Interviewer: The target is an AMP-binding enzyme C-terminal domain-containing protein from Actinomycetota.

Its sequence is: MVQDRGLCSLDEEGRVTYHGRIKDMLKVGGENVAAVEIEGFLSHHPAIQLAQVVSAPDNKYVEVPAAFIQLKEGMSSTENEIIEFCKGQLSSFKIPRYVRFVTEWPMSATKIQKIRLREQIAAEIRG

The starting minibinder is: SRAEAEARLRRHLALLREYKRHLRALGSPEGERAVDRFRERYERLFERSAGLPPKEREDASYDLMSEAEDALEAAAEEAAERLRRAQ

The two are predicted to dock like this:
């Protein structure tokens, strides 16, 4: 049986456990992180209308969280302010390393295309 | 550009292979076949879309991958549920 670092695990009795969706799970320095946990926390920020969290590549941690944020109308914030909002509340490996503000989401007919956000941040980092 | 489209193809095929590995680990041959069908659809789209404006080609590729992720994640959840009941 193939062991997977975040999506499946094998217990002592040989049973396979599925831990989550590929598109919604990050592997940050060996730690499994559910994107929805970070998104849910960010939803409590008074300036944020919607947050989408994706993995970004990192030489040290393999993946780190990147948060794409739509602000509420008339509100403003900065990358550092969002990161500071997370400190002391989220474990360090769950704190976004990149924050990007969006005014329009990449959409398929019915939903936000996280794959495009992942590709966008990856391309930005590679340069 | 052509190089960007080919790089995108490689990345998306790699993602489909990752889904197949997970569905195999979950004991879902029907899920594995679904991955193969999405791969075939993607490869046909890549060939047939070569004459489209680059943005339209890109959009079509991502639309198909969004559909694939939704379907394959649902298949993985179903397979995991079946294993929990059997274990």
């Amino acid at each position: 049986m193939v062991q997977d670092r975040g999506l499946c695990s094998l217990d002592e009795e040989g049973r396979v456990t599925y831990h989550g969706r590929i598109k919604d799970m990050l592997k940050v320095g060996g730690e499994n992180v559910a994107a929805v946990e970070i998104e849910g926390f960010l939803s409590h920020h008074p300036a944020i209308q919607l947050a989408q969290v994706v993995s970004a590549p990192d030489n040290k941690y393999v993946e780190v969280p990147a948060a794409f944020i739509q602000l509420k109308e008339g509100m403003s914030s900065t990358e550092n302010e969002i990161i500071e909002f997370c400190k002391g509340q989220l474990s360090s490996f769950k704190i976004p390393r990149y924050v990007r503000f969006v005014t329009e989401w990449p959409m398929s007919a019915t939903k936000i295309q996280k794959i495009r956000l992942r590709e966008q941040i990856a391309a930005e980092i590679r340069g | 550009s052509r190089a960007e489209a080919e790089a995108r193809l490689r990345r998306h095929l790699a993602l489909l292979r990752e889904y197949k590995r997970h569905l195999r680990a979950l004991g879902s041959p029907e899920g594995e076949r679904a991955v193969d069908r999405f791969r075939e659809r993607y490869e046909r789209l890549f060939e047939r879309s070569a004459g489209l404006p680059p943005k339209e080609r890109e959009d079509a590729s991502y639309d198909l991958m969004s559909e694939a992720e939704d379907a394959l994640e649902a298949a993985a959840e179903e397979a995991a549920e079946r294993l929990r009941r059997a274990q």

Designer: All structures and binding effects discussed here are computed predictions, not measurements.

Interviewer: Is binding lost with A to E at binder position 3?

Designer: No, it's predicted to be preserved. This position in helix 1 makes no lasting contact with the target as either alanine or glutamate. The starting design remains our template, the best design so far, on which each mutant is built.

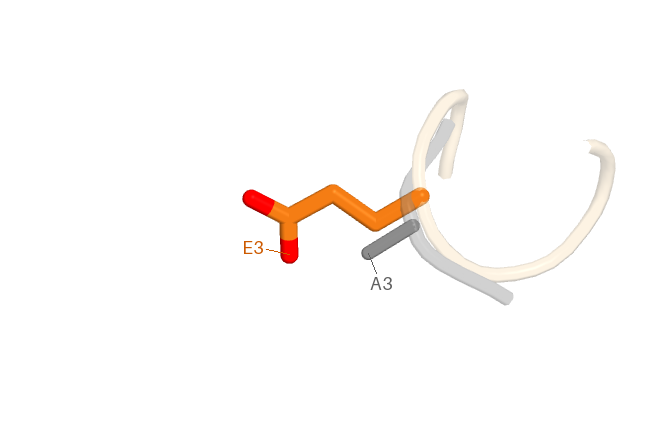
A to E at position 3, with the old side chain gray and the new one orange; target residues, blue in close-ups, are too distant to appear here. Dashes in these pictures mark polar contacts in a single prediction; the description keeps to bonds found in a majority of the models.

Interviewer: Does binding survive Y to D at position 19 and L to K at position 83 intact?

Designer: No, it's predicted to weaken. In the template, Y19 in helix 1 rests against target I22, and L83 in helix 3 against target V16. The mutant has no reliable placement on the target. Charged groups probably suit those hydrophobic partners poorly, but neither mutation can be blamed alone.

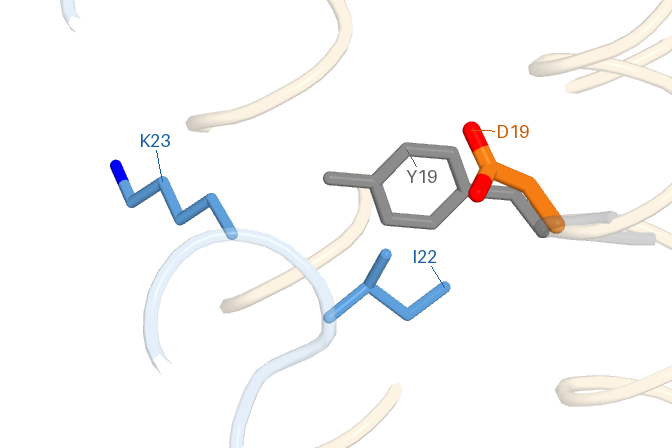
Y to D at position 19, overlaid on the template's pose, with target I22 and K23.

Interviewer: Say what E to D at position 73 and E to I at position 77 do to the interaction.

Designer: They tighten the predicted interaction, and this mutant becomes the template. Both lie in helix 3. The shorter D73 still nestles against target R21, I22 and K23 and keeps the hydrogen bond to the I22 backbone, while giving up those to Y18 and the K23 backbone. Position 77 trades a salt bridge with target R21 for packing against Y18.

Binder A76 shifts from target Y18 to I22, while binder L26 and L83 leave target C8 and V16. The new nonpolar packing may outweigh the losses, though the credit belongs to the pair.

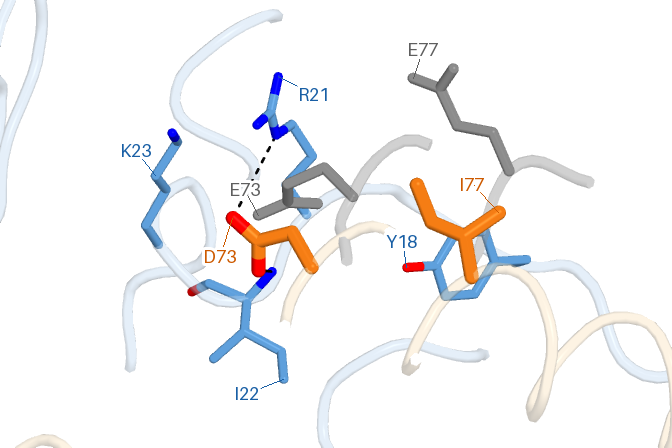
E to D at position 73 and E to I at position 77, with target Y18, R21, I22 and K23.

Interviewer: Is L to T at position 15 an improvement over the template?

Designer: Yes, a predicted improvement, so T15 joins D73 and I77 in the template. Leucine at this helix 1 position only grazes target I115 and R118, and threonine just brushes R118. Elsewhere, binder D73 gains a hydrogen bond to the target's K23 backbone, I77 settles against target G20, and E69 stops packing against target K23. The smaller residue may let helix 3 seat itself better.

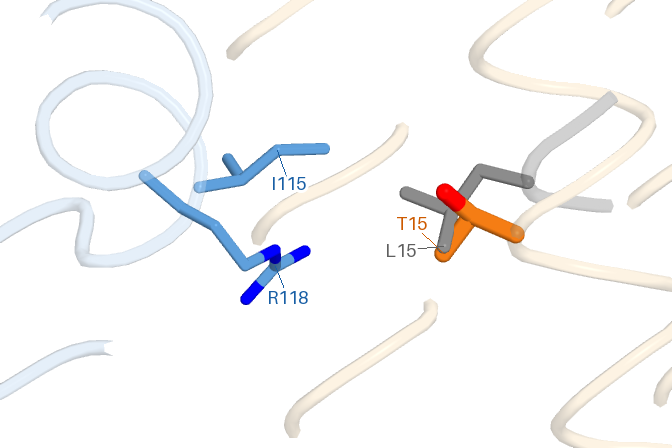
L to T at position 15, with target I115 and R118.

Interviewer: Should S to M at position 66 together with D to Y at position 73 be avoided?

Designer: Yes, predicted binding drops sharply. The template's S66, in helix 3, hydrogen-bonds to target Q113, while D73 bonds to the backbone of target I22 and K23 and forms a salt bridge with K23. No dependable bound structure emerges for the mutant. Bulky replacements plausibly disrupt these close polar contacts, though this pair doesn't separate their effects.

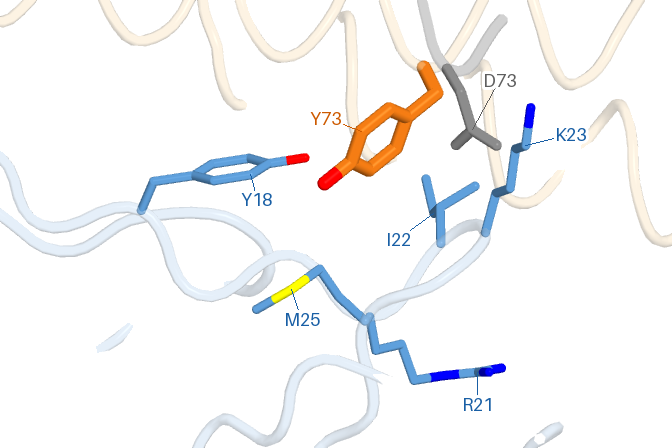
D to Y at position 73, with target Y18, R21, I22, K23 and M25.

Interviewer: Are D to K at position 59 and E to L at position 69 tolerated without loss of affinity?

Designer: No, much of the predicted affinity is lost. From helix 3, D59 forms a salt bridge with target R116, and E69 forms one with R118 while touching I115. The mutant's placement is uncertain, but reversing one charge and removing the other would presumably leave those target arginines without their partners.

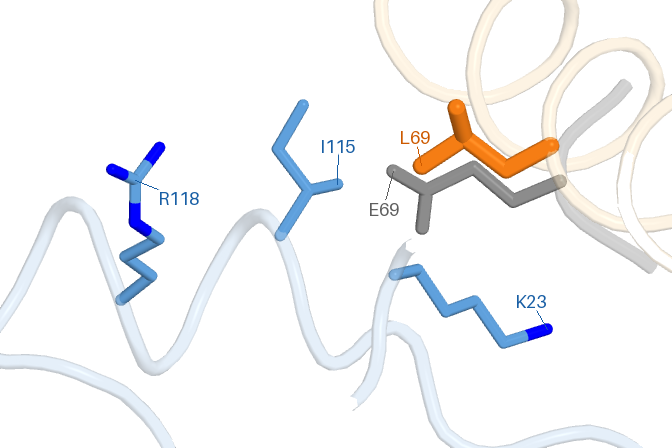
E to L at position 69, with target K23, I115 and R118.

Interviewer: Is binding lost with H to L at position 22 and A to R at position 86?

Designer: Yes, computed binding declines steeply. Binder H22, in helix 1, lies against target Y18 and I22 and hydrogen-bonds to Y18, whereas A86, at the end of helix 3, has no stable contact. Leucine's side chain cannot make that bond, so it is the likelier culprit, but there is no trustworthy mutant complex to check.

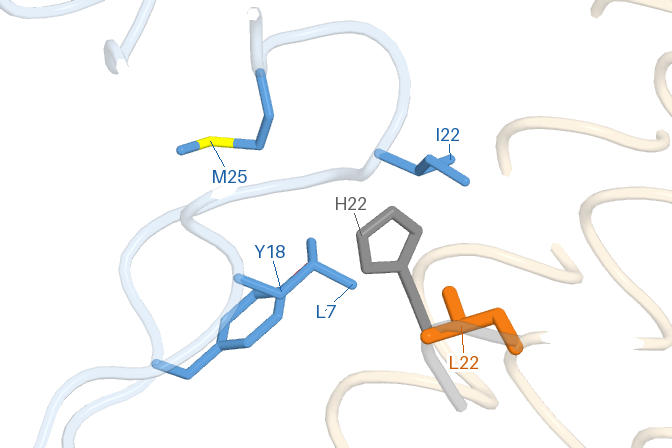
H to L at position 22, with target L7, Y18, I22 and M25.

Interviewer: Does binding survive I to R at position 77 intact?

Designer: No, it weakens greatly in the prediction. Isoleucine sits against target G20. Arginine leans on target Y18 instead and brings its positive charge near target R21, which probably repels it. Binder D73 also loses its bond to the target's K23 backbone, and A76 comes away from target I22.

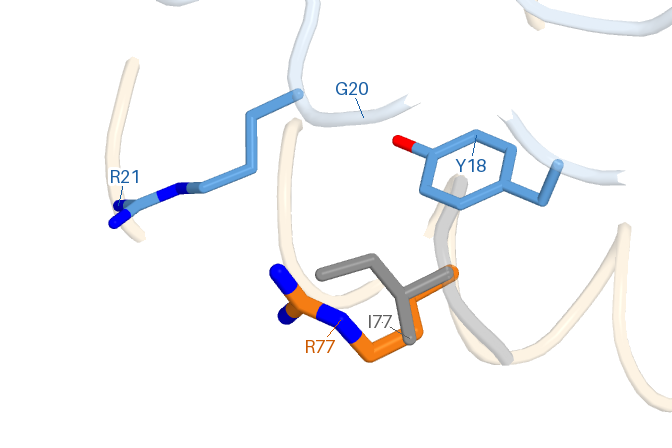
I to R at position 77, with target Y18, G20 and R21.

Interviewer: Say what Y to F at position 19 does to the interaction.

Designer: It loosens the modelled interaction a great deal. Both rings lie against target I22, so the direct contact doesn't explain the loss. Binder D73 now presses against target I22 and K23 but loses its salt bridge, and I77 leaves target G20. The tyrosine hydroxyl may help indirectly to maintain the template's arrangement.

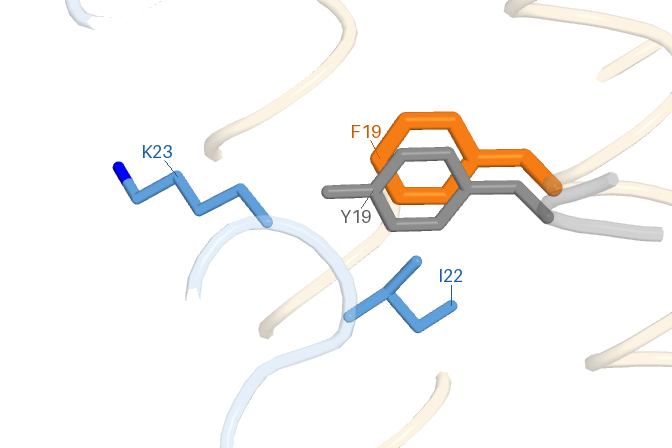
Y to F at position 19, with target I22 and K23.

Interviewer: Is S to Q at position 66 an improvement over the template?

Designer: No, it's a predicted step backward. Serine's hydrogen bond to target Q113 gives way to glutamine packing against target S108, and binder D63 also switches its hydrogen bond from Q113 to S108. Glutamine is polar too, but may be too long to bond where serine does.

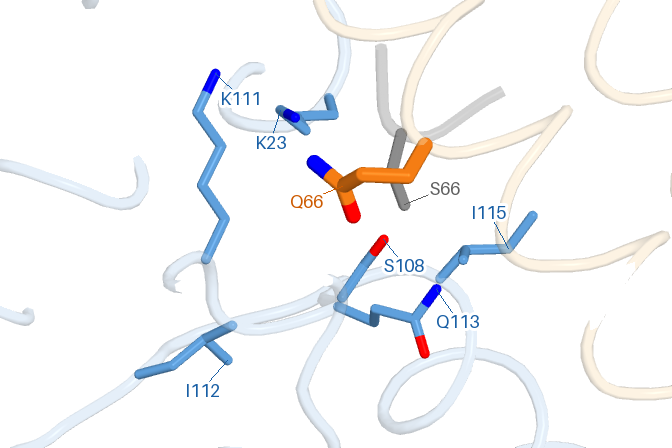
S to Q at position 66, with target residues including S108, K111 and Q113.

Interviewer: Should E to S at position 58 together with I to L at position 77 be avoided?

Designer: Yes, expected binding falls a long way. E58, in helix 3, is just within reach of target R116, and serine holds no contact. L77 meets target Y18 in place of G20, D73 loses its bond to the target's K23 backbone, and binder R84 picks up target V16. Isoleucine's branching may matter, or the charge at 58, or both.

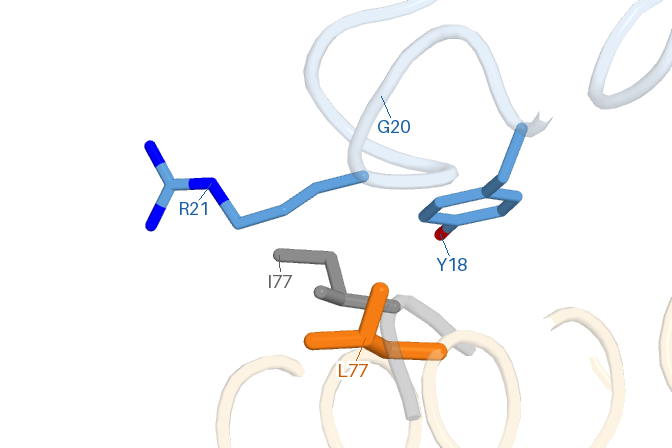
I to L at position 77, with target Y18, G20 and R21.

Interviewer: Is H to Q at position 12 tolerated without loss of affinity?

Designer: No, predicted affinity falls heavily. H12, in helix 1, hydrogen-bonds to target E119, and the mutant finds no convincing docked position. Glutamine can form hydrogen bonds too, so the geometry of the histidine ring may be what counts.

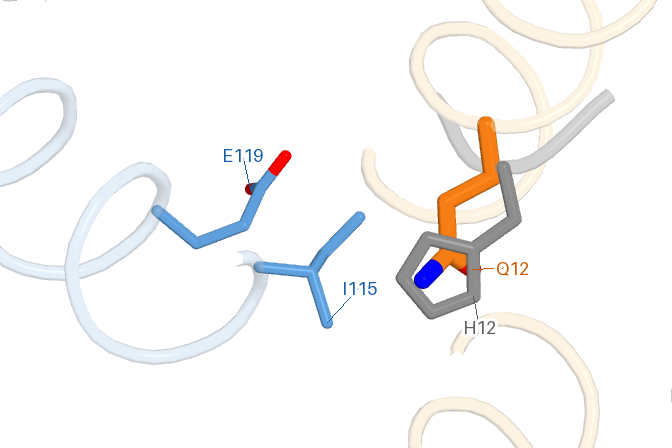
H to Q at position 12, with target I115 and E119.

Interviewer: Is binding lost with H to L at position 22 and S to D at position 66?

Designer: Yes, a large decline is predicted. Binder L22 touches target L7 in place of Y18 and I22, and D66 exchanges the hydrogen bond to target Q113 for a salt bridge with K111. Binder Y62 loses its backbone hydrogen bond to target Q113, and D73 loses both its hydrogen bond and its salt bridge to target K23. The new charge pair apparently cannot compensate, though each mutation's share is unclear.

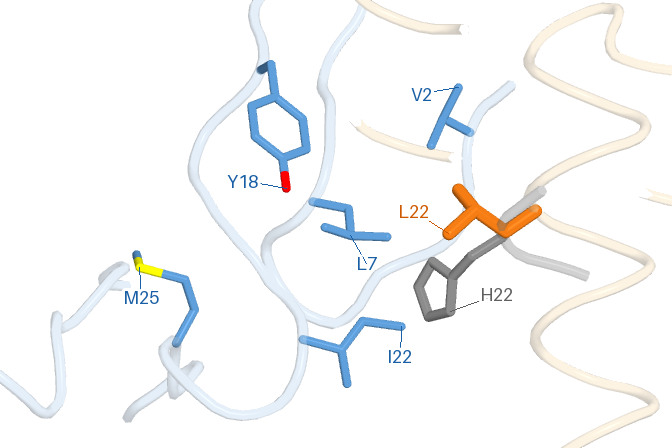
H to L at position 22, with target V2, L7, Y18, I22 and M25.

Interviewer: Does binding survive D to Y at position 73 on its own?

Designer: No, modelled binding weakens severely. Tyrosine lies against target I22 and D24, without aspartate's backbone bonds or salt bridge, and I77 loses target G20. New contacts from binder H22, L26 and D63, to the target's R21 backbone, C8 and S108 respectively, don't rescue it. This mutation is damaging even without M66, probably because the site suits a compact acid.

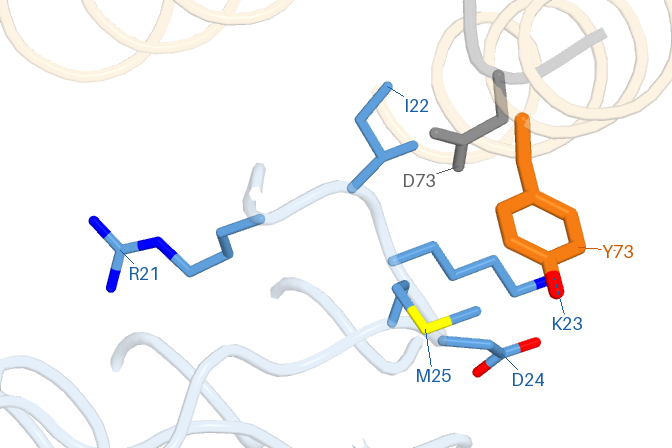
D to Y at position 73, with target R21, I22, K23, D24 and M25.

Interviewer: Say what H to E at position 22 does to the interaction.

Designer: It's predicted to loosen it drastically. Glutamate keeps touching target I22 and reaches V2 and L7, but loses both the packing and the hydrogen bond with Y18. Binder L26 and E69 gain contacts, while D73, A76 and I77 lose theirs with the target's K23 backbone, I22 and G20. As with leucine here, the loss of Y18 suggests that histidine helps by being both a ring and a hydrogen-bonding group.

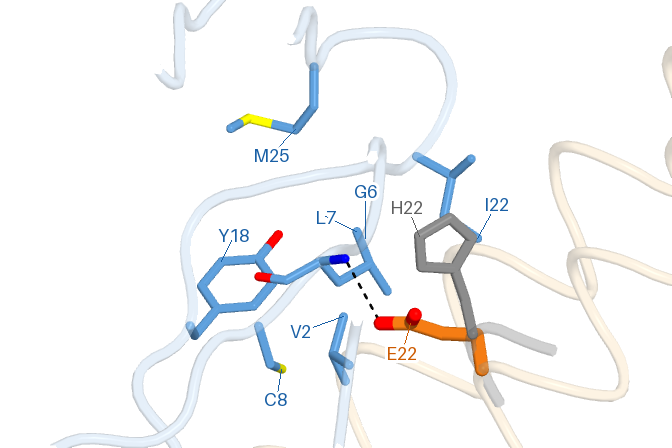
H to E at position 22, with target residues including V2, L7, Y18 and I22.

Interviewer: Is the mutant with I to R at position 77 and L to F at position 83 an improvement over the template?

Designer: No, it's a long step backward in predicted binding. F83 reaches target V16, where the template's leucine has no lasting contact, and binder D63 gains a bond to target S108. But R77 leaves target G20 and only skims Y18 and R21, and again D73 and A76 lose the target's K23 backbone and I22. R77 does badly alone too, so it probably drives this result.

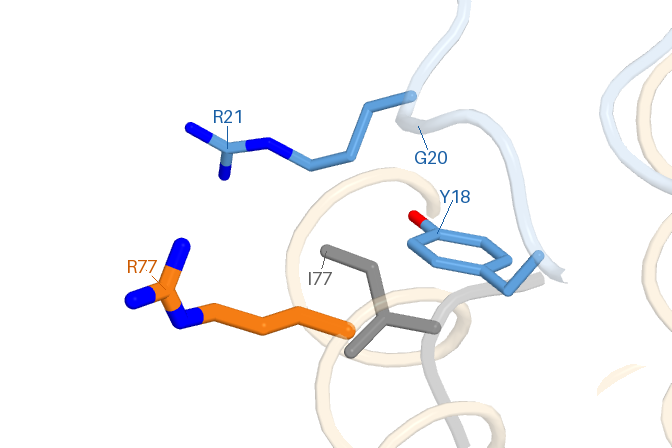
I to R at position 77, with target Y18, G20 and R21.

Interviewer: Should E to Y at position 58 be avoided?

Designer: Yes, computed binding drops steeply, and the mutant cannot be placed with confidence. E58's glancing contact with target R116 hardly explains so large an effect. Both mutants that remove this acid fare badly, so longer-range attraction to the arginine may contribute.

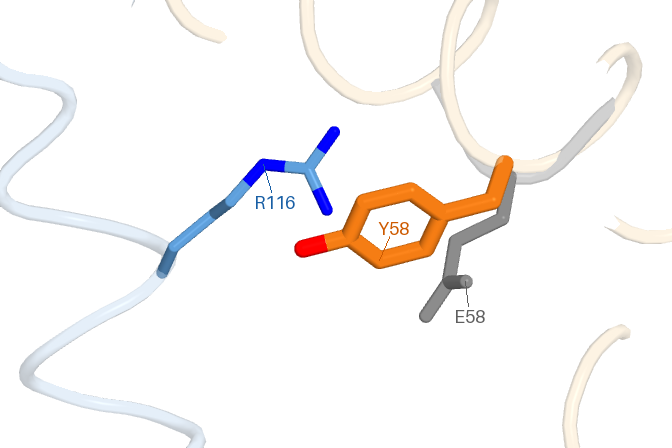
E to Y at position 58, overlaid on the template's pose, with target R116.

Interviewer: Which design comes out best overall?

Designer: The one with L to T at position 15, E to D at position 73 and E to I at position 77. It is predicted to bind far better than the start, with a confidently modelled interface.

Its sequence is: SRAEAEARLRRHLATLREYKRHLRALGSPEGERAVDRFRERYERLFERSAGLPPKEREDASYDLMSEAEDALDAAAIEAAERLRRAQ

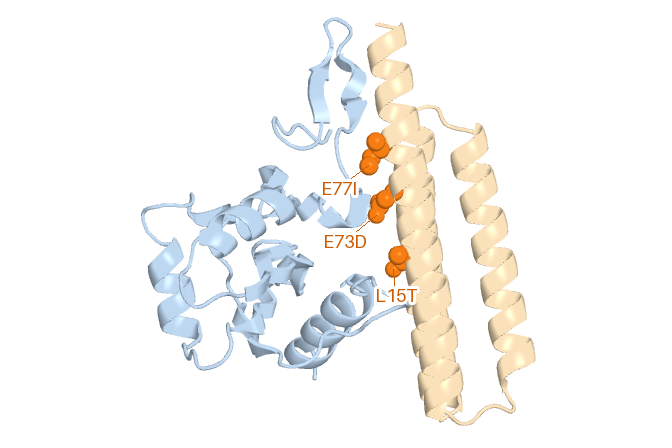
The final complex, with the target pale blue, the binder pale orange and the mutated side chains T15, D73 and I77 as orange spheres.

Interviewer: What does this target want from a binder?

Designer: Along the target's stretch from Y18 to K23, the predictions favor a short acid at binder position 73, bonding to the backbone and K23, paired with isoleucine at 77 against G20. From helix 1, they favor tyrosine at 19 against target I22, histidine at 22 bonding to target Y18, and the smaller threonine over leucine at 15.

Along the target's stretch from K111 to E119, they favor matched polar partners. Binder acids D59, E69 and D70 meet R116, R118 and K111, binder R11 and H12 meet E119, and D63 and a small serine at 66 meet Q113. Binder Y62 and M65 cover target I115. Positions 11, 62, 63, 65 and 70 are never varied, so their roles rest on modelled contacts alone.

The predictions disfavor arginine at 77, a bulky ring at 73 or 58, longer side chains at 66, and removing the acids at 59 and 69 together. Even mild-looking swaps, such as phenylalanine at 19 or glutamine at 12, are predicted to be very costly.